Designing a minibinder against an Asgard citrate lyase acyl carrier protein

A helical surface that mixes oily and charged side chains poses a double problem: a binder must cover the nonpolar atoms closely while leaving nearby charges with partners or access to water. The citrate lyase acyl carrier protein from the Asgard group offered such a site to an 83-residue minibinder.

Target sequence: MKIKKSAQAGSLESCDILISVEPNKQGSGVEINLDSPAYKQFGQQILEEIKEIVEKMNIQDVKIDAIDKGSLSYTIKARTETALLRASESEEDNE

Starting binder: NNGNYNSEEIDKLLKKAHRAMKKAYIYLITGESDETAEELARRLKKYIKMMKQALKQAKDQEQRIMLRHAIQHAKELLRQLQQ

Here is the predicted structure of the unmutated complex.
């Protein structure tokens, strides 16, 4: 699956996470920036959960910015998947 | 709701399931809850069933993705509560 455009999922509301996705240069890999009030305690886990979804979707090159407002693991994964699908969507297919 | 889920009802269901999953997680980590493990498990079983039914009716991609992940997470918590 290839990232074709910028897209977002989620919100800045309490207990949510805003996932913003954009294309990266071929060969640059996966770049994730995380802003979370729980960064010290859970930052590594949040990054791993985002990476898990990227790998499951077989995405090689992507830039992700995540702004966490105290979300749970399932919310992180769901928002990441949604943003990546939107960013890989072809306008002609409207998936 | 008795098995009929529009978009607004799915959002309300997900909010309730979120609170139940959060309570179960806190109980598993700390042992603290105003509910017993059996009560928490019963609520998770109820929400899993409701979320599965909602997933059959959900048309919005974002809601479908959220329901799938919420169901999986609730099942994992349920297994831990029953150990």

Structures and outcomes here were computed rather than measured, so every verdict on binding is a prediction resting on a modelled interface.

At the start, binder H18 and M21 on helix 1 met target Y74, as did M66, H69, A70 and H73 on helix 3. Binder I65 lay against target A78, E81 and T82, while binder E62 and R68 made salt bridges. At each step, a script made substitutions in the best design so far, called the incumbent.

Step 1. M66→L left predicted affinity about the same. On helix 3, the methionine had reached target Y74, T75, A78 and R79, whereas the shorter, branched leucine kept only A78 and R79. The extra reach apparently mattered little, and the starting design remained the incumbent.

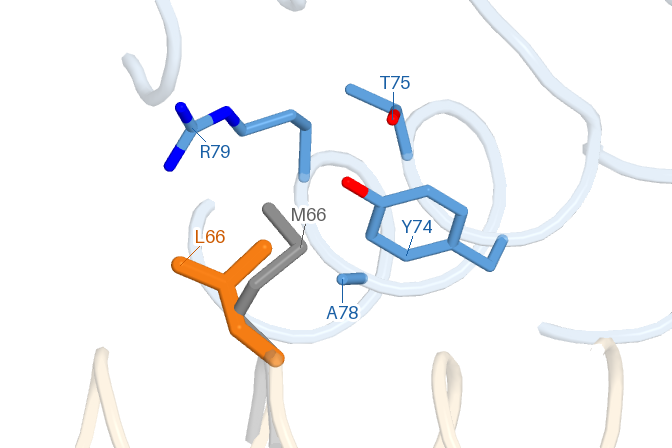
M66→L near target Y74, T75, A78 and R79, with the old side chain gray, the new one orange and target residues blue. The close-ups each come from a single predicted structure, whose polar contacts are dashed; only those that persist from model to model count as bonds in the text.

Step 2. Y25→F/Q61→R gave a better predicted binder and became the incumbent. On helix 1, Y25 had made no steady contact, but phenylalanine, lacking the polar hydroxyl, settled against target F42. On helix 3, Q61 had only grazed target L85; arginine lay against it and formed a salt bridge with E89, although it approached the similarly charged R86. Either substitution, or both, could have supplied the gain.

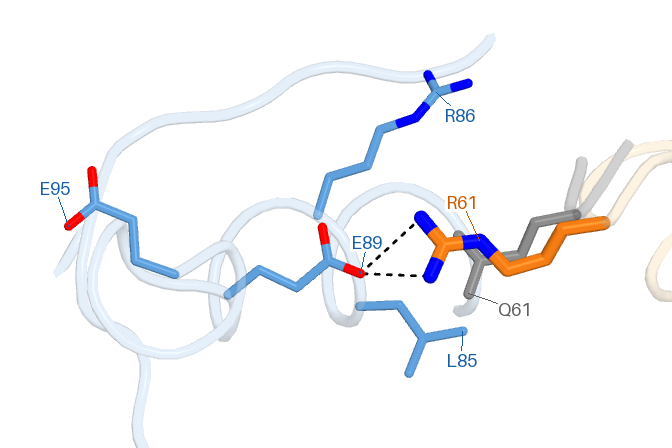
Q61→R with target L85, R86, E89 and E95.

Step 3. L14→F/R61→S brought a large predicted loss and was discarded. On helix 1, L14 had brushed target Y74, but phenylalanine found no steady partner, and binder H18 lost its packing against that tyrosine too. Serine gave up the arginine's contacts with target L85 and E89. The bulkier ring may have disturbed the fit around Y74, though the pair could not establish this.

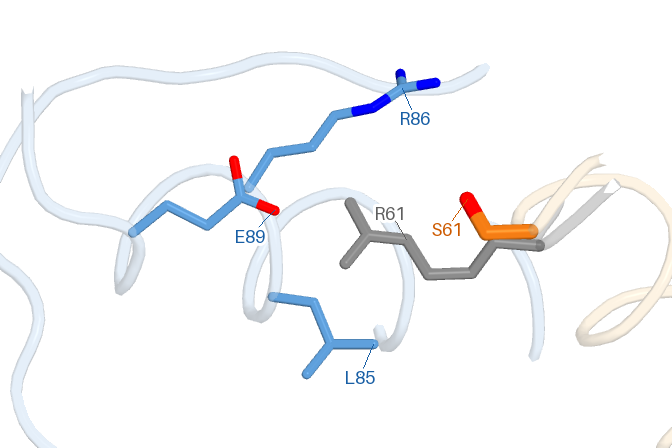
R61→S with target L85, R86 and E89.

Step 4. With I65→Y, the design ranked far worse. Isoleucine had fitted against target A78 and E81 from helix 3; with tyrosine, the binder could not be placed reliably. A large ring plausibly had no room opposite the small alanine, but the uncertain structure left that unconfirmed.

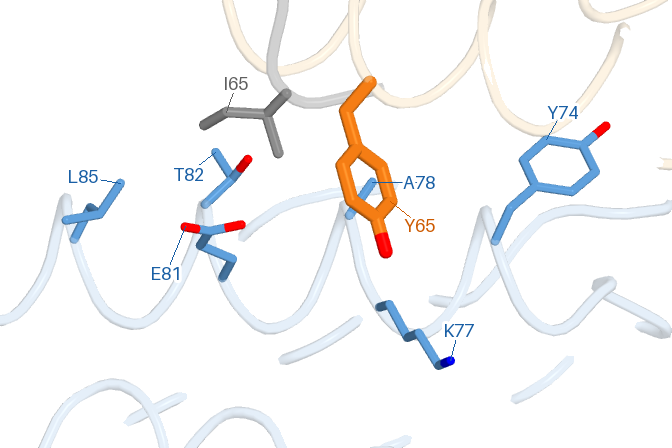
I65→Y with target Y74, K77, A78, E81, T82 and L85.

Step 5. H18→V lowered predicted affinity sharply. Histidine had touched target L72 and Y74 and hydrogen-bonded to the tyrosine. Valine retained only nonpolar contact with Y74, and a new contact between binder K22 and target L72 did not compensate. The imidazole's reach and hydrogen bond probably contributed, so H18 stayed.

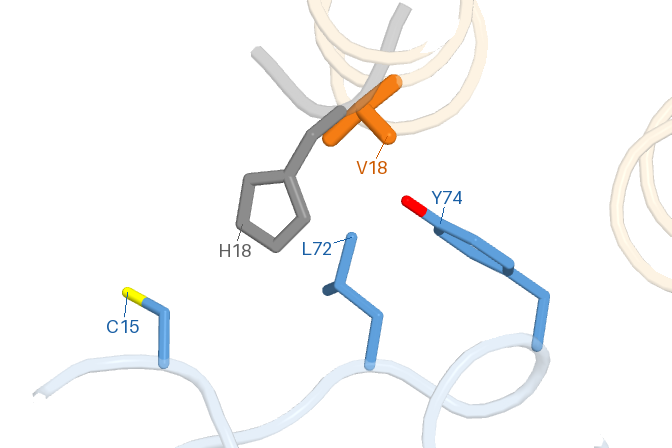
H18→V with target C15, L72 and Y74.

Step 6. I29→T made no appreciable difference to the ranking, and the incumbent stood. The isoleucine on helix 1 had rested against target F42, while the smaller, more polar threonine made no lasting contact. This hydrophobic contact therefore seemed dispensable.

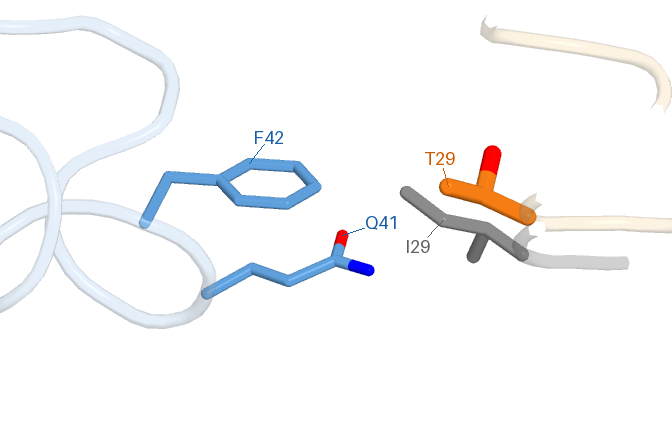
I29→T with target Q41 and F42.

Step 7. I65→R produced a much poorer predicted binder. Arginine might in principle have paired with target E81, but the isoleucine's fit against A78 and E81 gave way to an uncertain binding arrangement. Together with the tyrosine result, this suggested a position suited to a compact, nonpolar side chain.

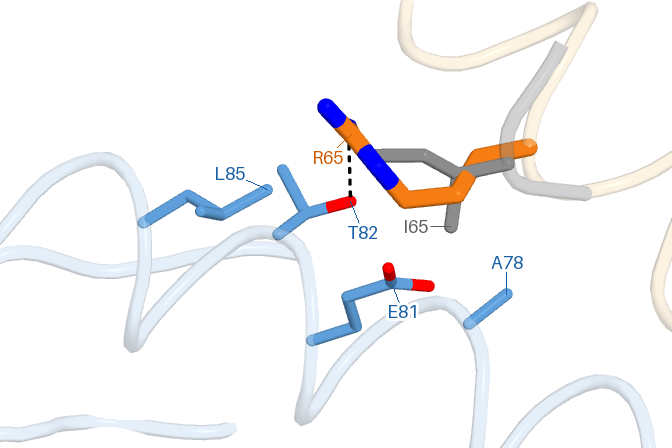
I65→R with target A78, E81, T82 and L85.

Step 8. A70→L caused a steep predicted loss. Both residues touched target Y74 from helix 3, but the surroundings shifted: binder F25 gained target L72, binder H73 gained target S73, and binder M66 lost target R79. The added bulk probably forced a less favorable fit, a reminder that new contacts need not mean a better interface.

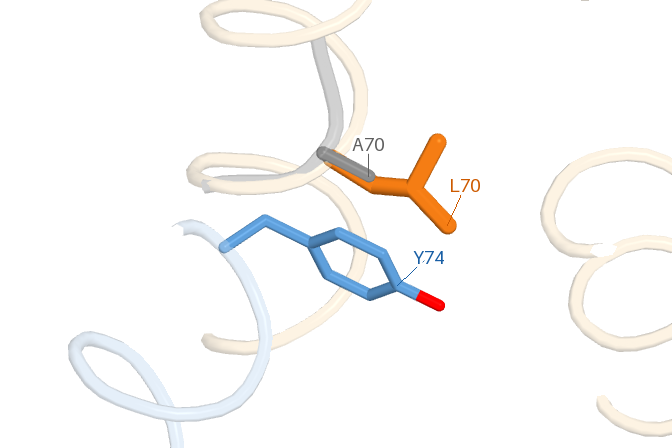
A70→L with target Y74.

Step 9. R61→Y/E62→D ranked worse and was not kept. Tyrosine replaced none of the arginine's contacts with target L85 and E89. Next door on helix 3, glutamate had formed salt bridges to target R79 and R86 and touched T82, whereas the shorter aspartate retained only the R86 bridge. The cost could not be assigned to either substitution alone.

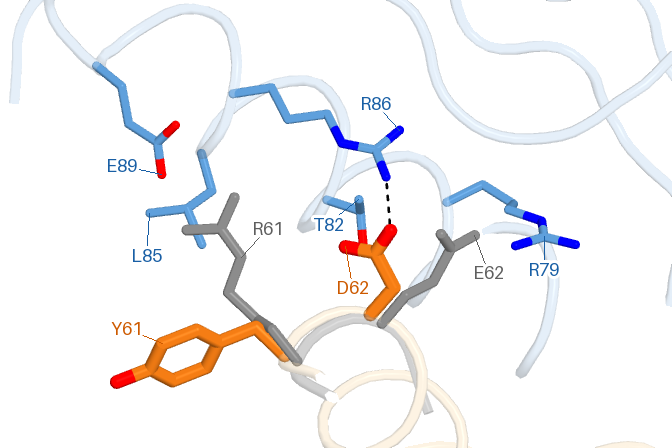
R61→Y/E62→D with target R79, T82, L85, R86 and E89.

Step 10. Predicted affinity was far lower with A70→R. Alanine's methyl group had sat against target Y74, and with a long, charged side chain there, no dependable complex emerged. As with leucine, lack of space was the simplest inference.

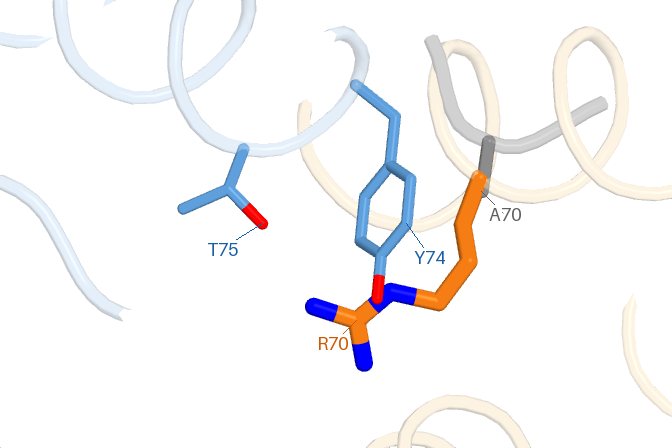
A70→R with target Y74 and T75.

Step 11. I29→P ranked about level with the incumbent, which was retained. Like threonine, proline gave up the contact with target F42. Proline also tends to disrupt helices, so its tolerance suggested that the modelled interface depended little on this part of helix 1.

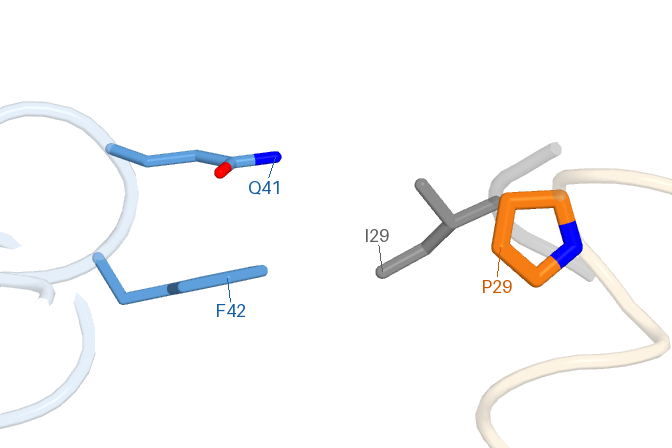
I29→P with target Q41 and F42.

Step 12. H73→Y delivered a predicted gain and was carried forward as the incumbent. From helix 3, histidine had touched only target Y74, while tyrosine extended across target L72, S73 and Y74. The larger aromatic ring probably helped by covering more of this uncharged patch.

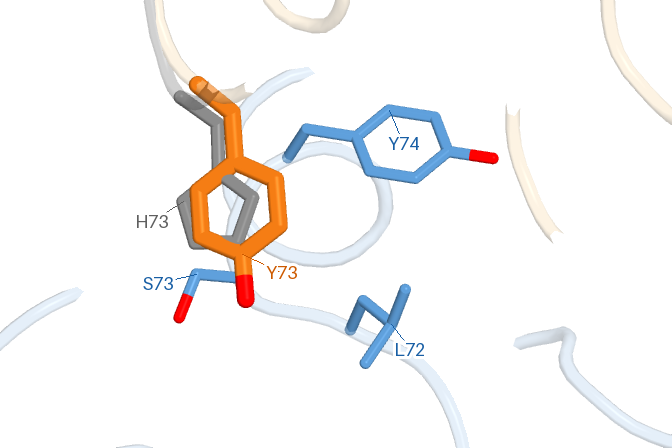
H73→Y with target L72, S73 and Y74.

Step 13. E62→K was roughly neutral for predicted binding and was not adopted. The charge reversal removed the salt bridges to target R79 and R86 and the contact with T82, and it placed a positive charge near R86. These contacts did not explain the tolerance, though water may have screened the charges. Lost salt bridges at this position thus became a weak explanation for step 9.

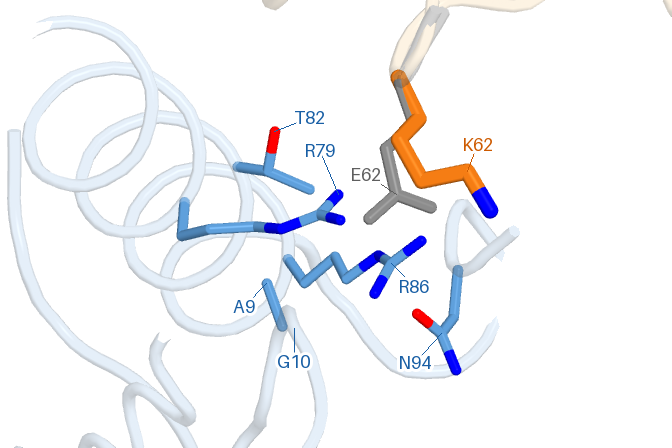
E62→K with target R79, T82 and R86 among the surrounding residues.

Step 14. R61→A yielded neither a clear predicted gain nor a loss, so arginine stayed. Alanine made no steady contact, shedding both the attraction to target E89 and the repulsion from R86, which may have roughly cancelled. This cast suspicion on L14→F in step 3 and pointed toward Y25→F in step 2, although the incumbent had changed since then.

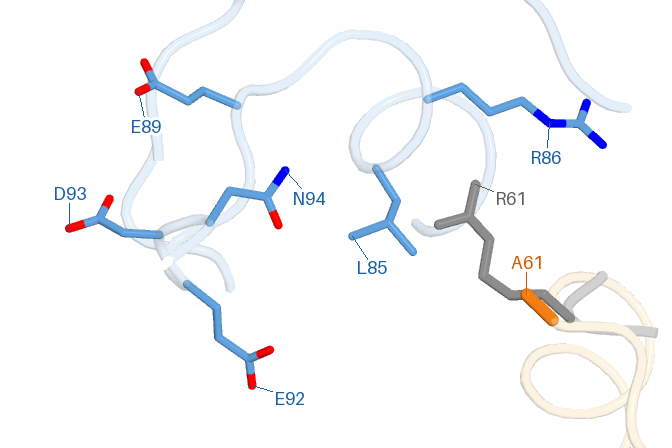
R61→A with target L85, R86 and E89 among the surrounding residues.

Step 15. The design carrying E62→M/H69→I was a far poorer predicted binder. Methionine traded the glutamate's salt bridges for nonpolar contact with target T82 and R86. Isoleucine kept the histidine's contacts with target Y74, K77 and A78 but could not hydrogen-bond to E81. Elsewhere, binder R68 approached the positive target K56, while binder R61 no longer sat near target R86. Because position 62 had tolerated lysine, losing H69 was the likelier cause, though it was never tested alone.

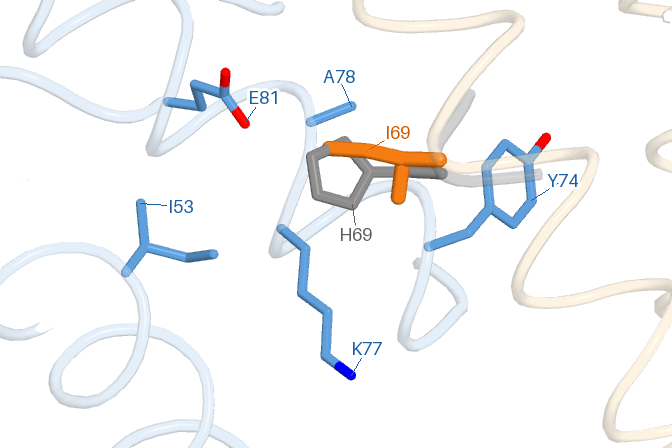
H69→I with target I53, Y74, K77, A78 and E81.

Step 16. H18→Y/R68→P ranked much worse and was set aside. Tyrosine kept target L72 and Y74 and added C15, but lacked the histidine's hydrogen bond. Proline removed the salt bridge to target E81 and may have distorted helix 3. Binder E62 also lost its bridge to target R79 while gaining nonpolar contact with R86. Either substitution could have been responsible.

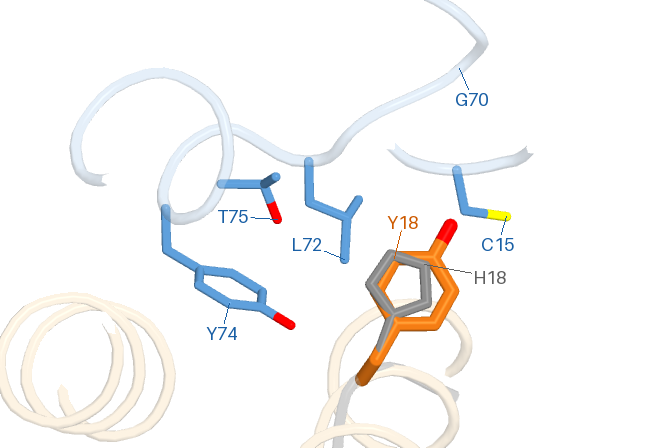
H18→Y with target C15, G70, L72, Y74 and T75.

The best design overall was the incumbent from step 12, carrying Y25→F/Q61→R/H73→Y. It was a far better predicted binder than the start, with a confidently modelled interface.

Final binder: NNGNYNSEEIDKLLKKAHRAMKKAFIYLITGESDETAEELARRLKKYIKMMKQALKQAKDREQRIMLRHAIQYAKELLRQLQQ

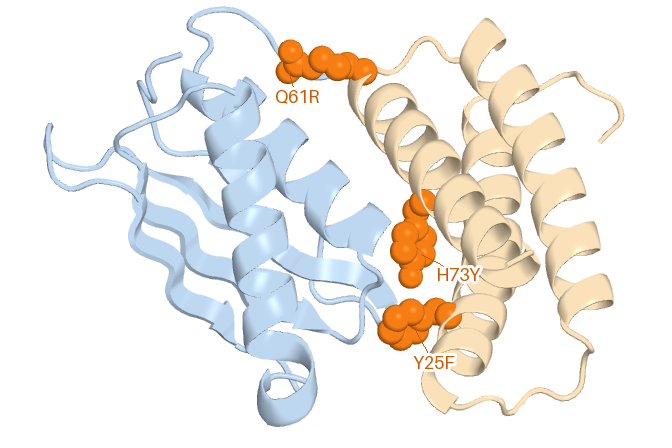
The whole final complex, with the target pale blue, the binder pale orange and side chains that differ from the start as orange spheres.

The predictions favored a close fit around target Y74 and the neighboring helical face. On the binder, that meant a small alanine at 70, a compact hydrophobic isoleucine at 65, and a hydrogen-bonding histidine at 18. They also favored tyrosine at 73 and, less certainly, phenylalanine at 25 against target F42 and L72, and histidine at 69 to partner target E81. Binder M21 contacted Y74 but was never varied, and the value of R68's salt bridge was not isolated.

Position 66 accepted methionine or leucine, while 29, 61 and 62 each tolerated losing their contacts. The predictions argued against long or bulky side chains at 65 and 70 and against removing the histidine at 18, and more tentatively against a ring at 14, a nonpolar residue at 69 or proline within helix 3.